Q: What is the target?

A: The ribonuclease VapC from Actinomycetales bacterium mxb001, or possibly one domain of it. The binder is a nanobody, numbered sequentially along its chain. Nothing is measured in a lab: structures and outcomes alike are computed.

Q: These are the starting sequences.

Target: MIVPDVNLLLYAMNYDSDQHEAAWTWWESAQHGPERIGLAWSVITAYIRLTTSPVVMPRPLSVEQATADARSWTESPLTDMLVPGSEHLHVMERLLDEAGNGGELTSDAHLAALAMENAGTVFSTDHDFARFPSIRWVNPLDR

Binder: DVQLVESGGGLVQPGGSLRLSCAASESILRYYHMAWYRQGPGEQRELVAVIRTNGIAYYADSVKGRFTISRDNAKNMVYLLMSNLRPEDTAVYYCNRYYGEPWGQGTQVTVSS

Where is the site?

A: On a mostly helical surface of the target, where Met13, Tyr15, His20 and Trp24 lie near an acid-rich stretch from Glu64 to Glu75. Each candidate is compared with its parent, the best design so far.

Q: Is the binder's His33Asn better, worse or a tie?

A: Better, by prediction, so it carries forward. Both CDR1 side chains touch target Ala68 and hydrogen-bond to Asp69, but asparagine no longer presses against Asp69. The smaller amide may fit more comfortably.

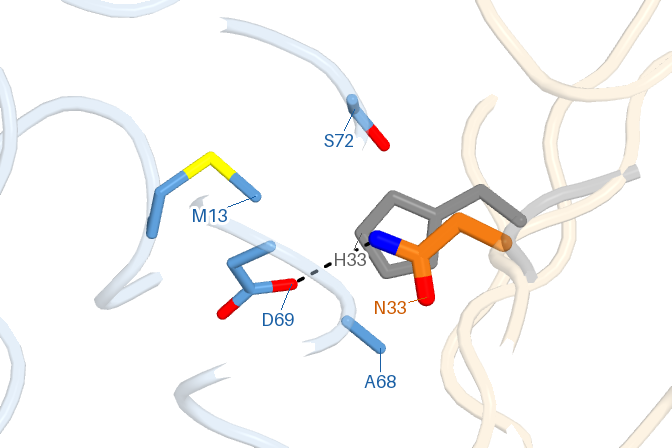
His33Asn beside target Ala68 and Asp69, with the old side chain gray, the new one orange and target residues blue. The close-ups each come from a single predicted structure, whose polar contacts are dashed; some don't hold up in repeat predictions, and the text doesn't count them.

Q: Do Asn33Ser, Arg97Leu and Tyr99Trp push affinity up or down?

A: Far down, as modelled, with no reliable pose. The parent's residues bond to target Asp69, Glu75, Glu28 and Gln31, so several polar links are at stake and no single substitution can be blamed.

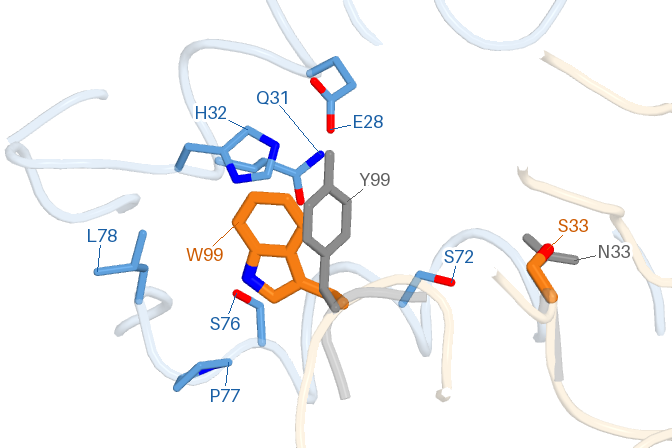
Tyr99Trp and Asn33Ser laid onto the parent's pose, with target Glu28, Gln31 and Ser72.

Q: What do Arg30Ile, Tyr58Leu and Tyr98Gly do to the complex's strength?

A: They are predicted to weaken it greatly, leaving its arrangement uncertain. A salt bridge to target Glu64 goes, along with rings lying against His20, Trp24 and Ser72. Their separate costs are unknown.

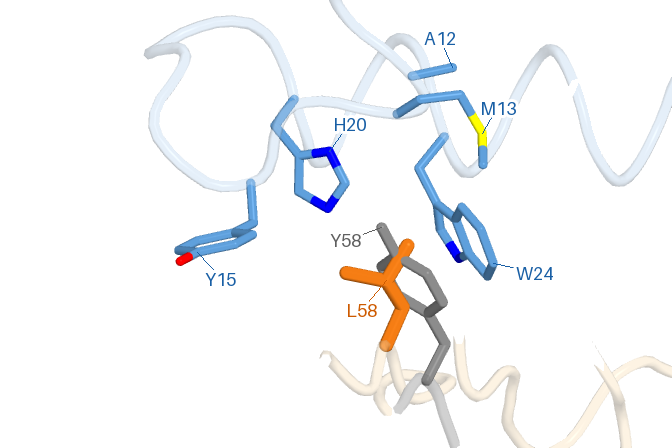
Tyr58Leu near target His20 and Trp24.

Q: What does Ile56Arg do to affinity?

A: Nothing meaningful is predicted, and the parent stays. Either CDR2 residue rests against target Tyr15, arginine's long carbon stem perhaps standing in for isoleucine.

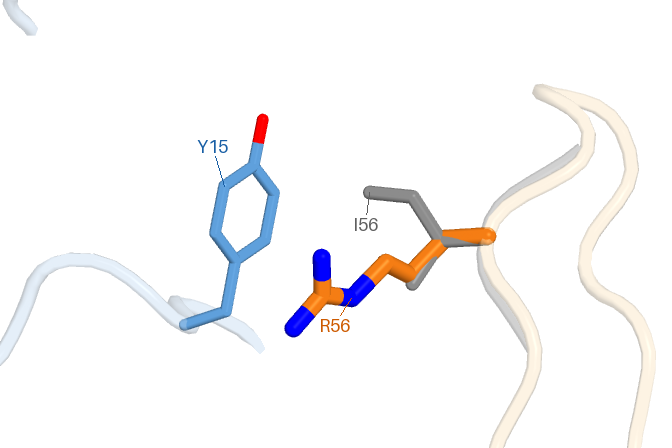
Ile56Arg beside target Tyr15.

Q: Would Tyr58Ile disrupt binding?

A: Yes, weaker binding is expected. Isoleucine keeps target Trp24 but trades His20 for Tyr15, which also bonds to the backbone of binder Ala57. A flat ring probably suits this aromatic patch better than a branched chain.

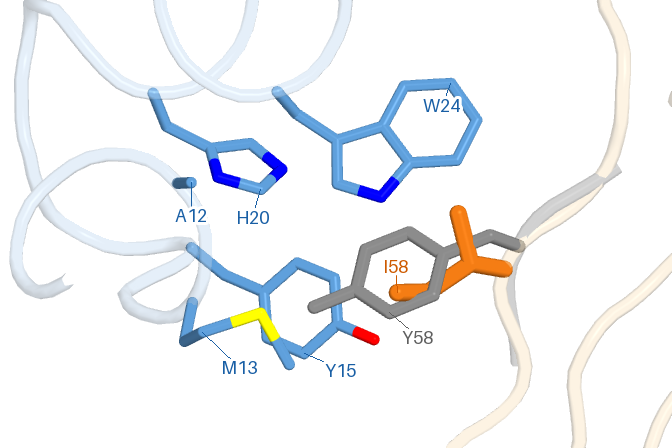
Tyr58Ile among target Tyr15, His20 and Trp24.

Q: I need a binder at least as good as the parent. Does Tyr58Phe qualify?

A: Yes, it is a predicted match, though the parent stays. Phenylalanine retains target His20 and Trp24 and adds Met13, suggesting the hydroxyl is dispensable.

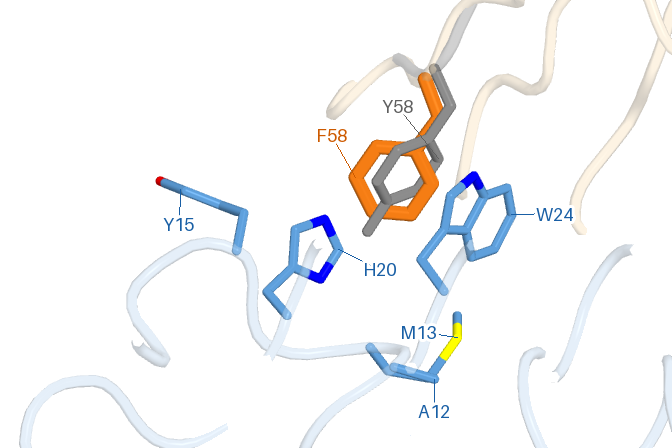
Tyr58Phe among target Met13, His20 and Trp24.

Q: How would you tag Tyr99Arg: better, worse or tie?

A: Much worse, in the prediction. The CDR3 tyrosine bonds to target Glu28 and Gln31, whereas arginine reaches Thr25 and His32. The binder shifts, and CDR1 loses its contacts with target Arg71 and Ala68, so the ring may help position the whole interface.

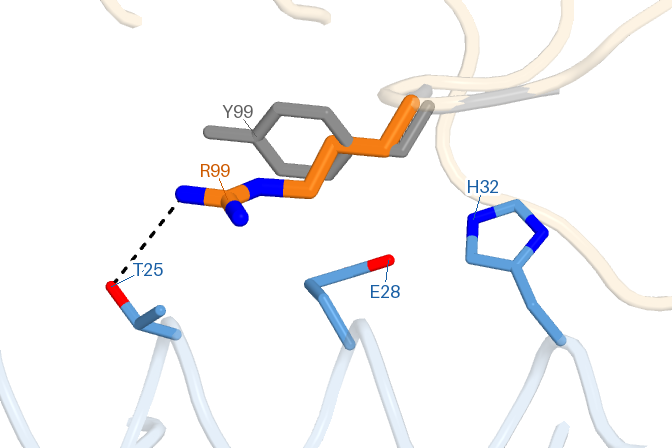
Tyr99Arg near target Thr25, Glu28 and His32, with the old binder laid onto the new pose.

Q: Which way does Arg52Ile move affinity?

A: Sharply down, by prediction, and no trustworthy pose emerges. This CDR2 arginine lies against target Met13, bonds to its backbone and forms a salt bridge with Asp69. Isoleucine can supply neither polar link.

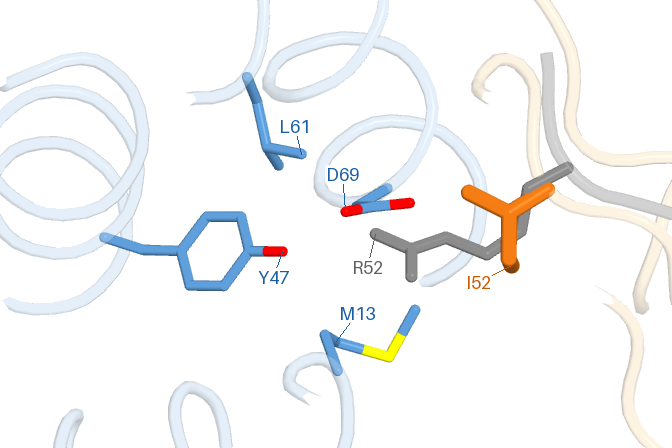
Arg52Ile near target Met13 and Asp69.

Q: How do Val50Ala, Asn54Val and Arg97His affect the complex?

A: They weaken it, as modelled. Position 50 makes no lasting contact either way, and Val54 adds target Leu61 to its Gln65 contact. His97 only grazes Glu75, and that lost salt bridge is a plausible but untested cause.

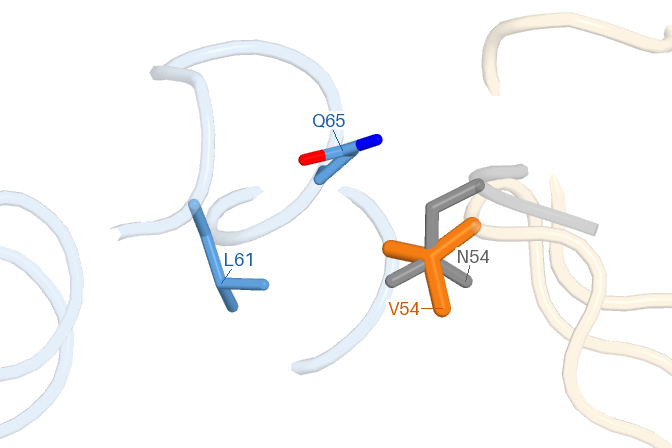
Asn54Val beside target Leu61 and Gln65.

Q: What happens to affinity with Arg52Lys?

A: Predicted affinity falls. Lysine keeps the same links to target Met13 and Asp69, so the contacts don't explain it. Arginine's broad, flat tip may bridge the two more effectively.

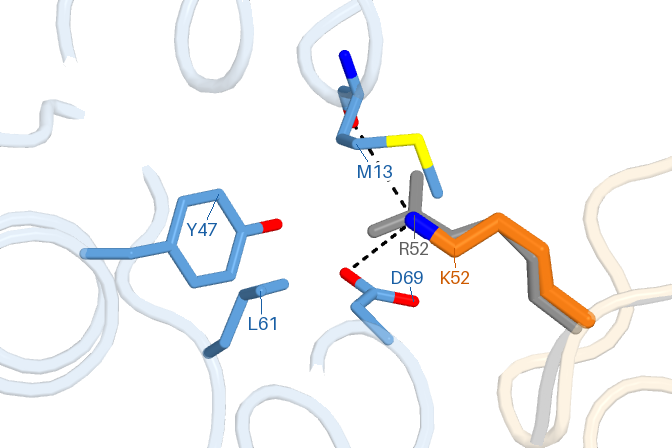
Arg52Lys near target Met13 and Asp69.

Q: Does Thr53Pro disturb binding?

A: Yes, binding is predicted to suffer. Both residues touch target Ala68, so contacts offer no explanation. Proline might constrain the CDR2 backbone unfavorably.

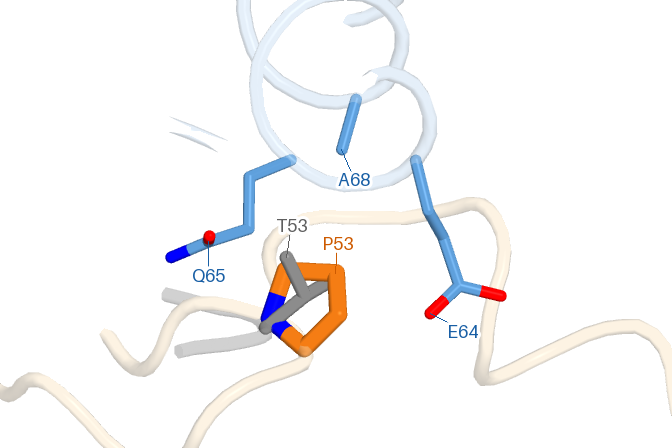
Thr53Pro near target Glu64, Gln65 and Ala68.

Q: Does a candidate with Tyr32Leu, Arg97Glu and Tyr98Leu at least equal the parent?

A: No, its prediction falls far short, without a dependable pose. The tyrosines normally touch target Arg71 and Ser72, and Glu97 would put an acid where arginine pairs with Glu75. Repulsion is plausible, though not isolated.

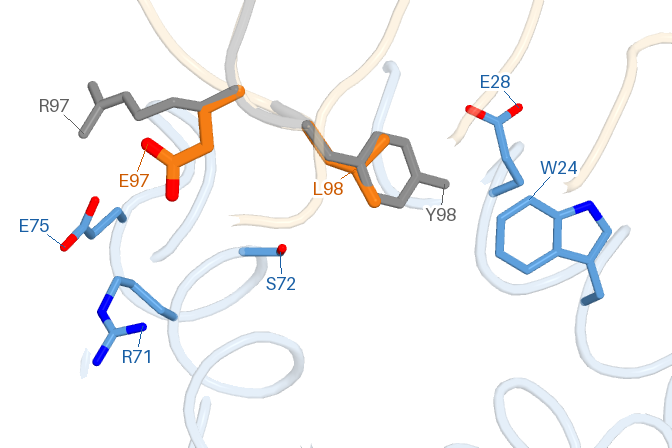
Arg97Glu and Tyr98Leu laid onto the parent's pose, with target Ser72 and Glu75.

Q: Better, worse or tie for Asn54Gly, Ala57Thr and Tyr58His?

A: Better, as computed, and all three carry forward. Gly54 nearly lets go of target Gln65, while Thr57 gains a backbone hydrogen bond to Tyr15. His58 gives up His20 but keeps a ring against Trp24 and hydrogen-bonds to it. The credit cannot be divided.

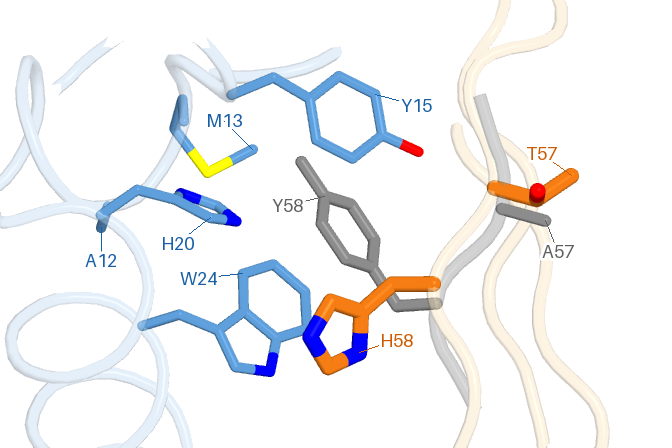
Tyr58His and Ala57Thr near target Tyr15 and Trp24.

Q: Would you expect Asn33Asp to send affinity up or down?

A: Steeply down, in the prediction. Aspartate still touches target Ala68, but the hydrogen bond to Asp69 gives way to two negative charges close together. With shape almost unchanged, charge is the likely cause.

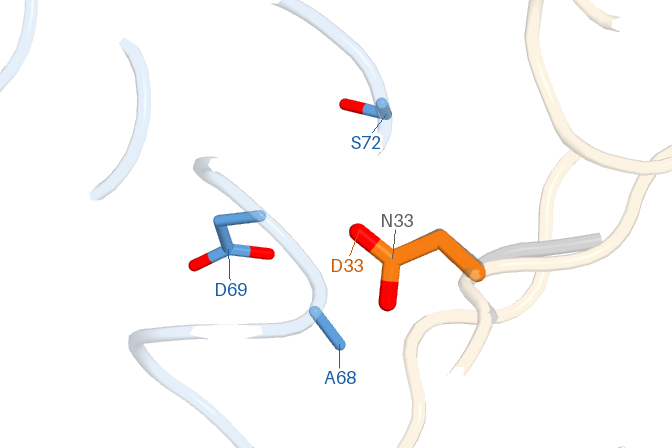
Asn33Asp beside target Ala68 and Asp69.

Q: What does Arg30Asn do to the strength of the complex?

A: Nothing notable is predicted, so the parent stays. Here the CDR1 arginine only brushes target Glu64, as does asparagine, so there seems little to lose.

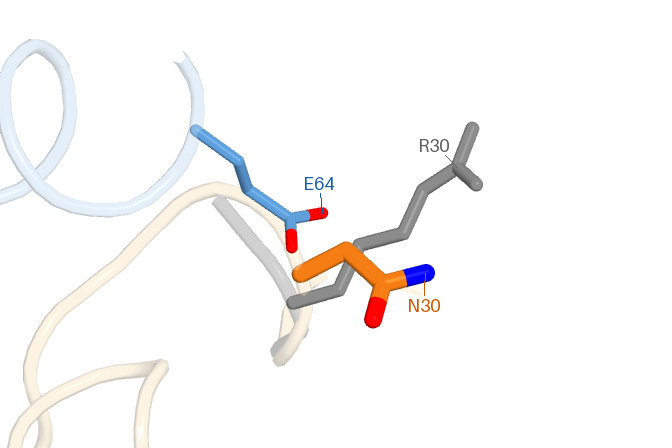
Arg30Asn near target Glu64.

Q: What do Asn33Ala, Thr53Ser and Tyr99Phe do to affinity?

A: They lower predicted affinity greatly. The groups that bond to target Asp69 and Glu28 disappear, and the binder lands elsewhere, with Ala33 and Ser53 around target Met116 to Ala119, and Phe99 on Ile135 and Arg136. Those contacts probably reflect losing the original site.

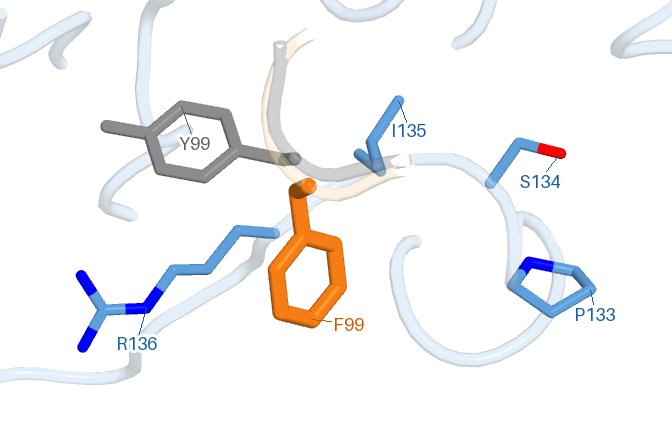
Tyr99Phe near target Ile135 and Arg136, with the old binder laid onto the new pose.

Q: Would Tyr98Leu disrupt binding?

A: No, it enhances predicted binding and carries forward. Leucine keeps target Ser72 but drops tyrosine's Trp24 contact and Glu28 hydrogen bond, so the contacts don't explain the gain. It does suggest that the earlier collapse involving Leu98 owed more to its companion substitutions, although the parent differed.

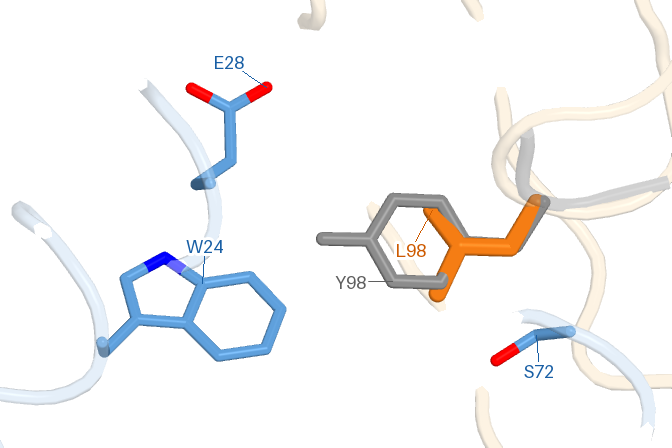
Tyr98Leu near target Trp24, Glu28 and Ser72.

Q: Is a candidate with Arg52Gln, Thr53His and Leu98Met at least as good as the parent?

A: No, it is predicted to be far worse. Gln52 loses its bonds to target Met13 and Asp69, His53 bonds to Asp69 instead, and Met98 scarcely reaches Ser72. The binder shifts off its Arg71 contacts. Losing Arg52 is a likely contributor, given the single substitutions there.

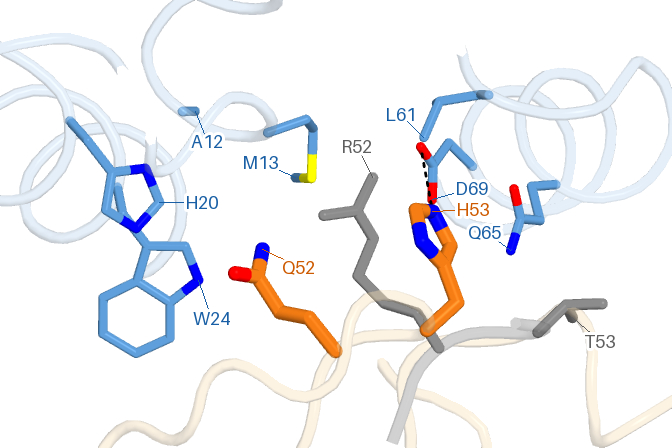
Arg52Gln and Thr53His near target Met13, Gln65 and Asp69.

Q: Which design is best overall?

A: The one combining His33Asn, Asn54Gly, Ala57Thr, Tyr58His and Tyr98Leu. It is predicted to be far better than the start, with a confidently modelled interface.

Final binder: DVQLVESGGGLVQPGGSLRLSCAASESILRYYNMAWYRQGPGEQRELVAVIRTGGITHYADSVKGRFTISRDNAKNMVYLLMSNLRPEDTAVYYCNRLYGEPWGQGTQVTVSS

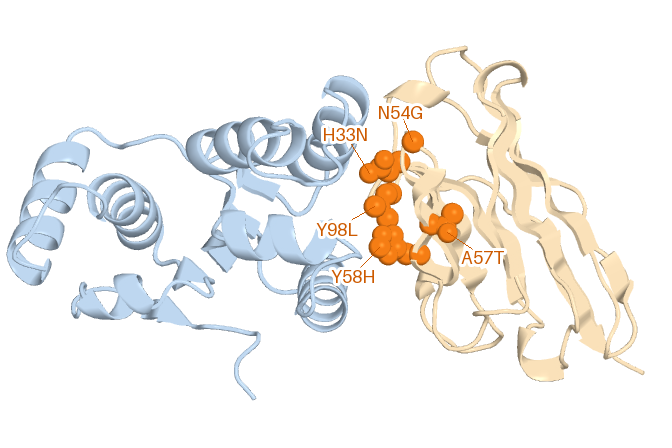
The final complex, with the target pale blue, the binder pale orange and side chains that differ from the start as orange spheres.

Q: What does this target want from a binder?

A: Around target Asp69, the predictions favor binder Arg52, which also holds Met13, and a small neutral hydrogen-bond donor, Asn33. They favor a ring at binder position 58 against target Trp24, tyrosine at 99 beside Gln31, and leucine over tyrosine at 98 against Ser72. Binder Arg97 opposite Glu75 and Tyr32 against Arg71 look worth keeping, though neither is changed alone. Binder positions 30 and 56 each tolerate the one substitution tried singly.

The predictions argue against an acid at binder position 33, proline at 53, isoleucine at 58, arginine at 99, and replacing Arg52, even with lysine.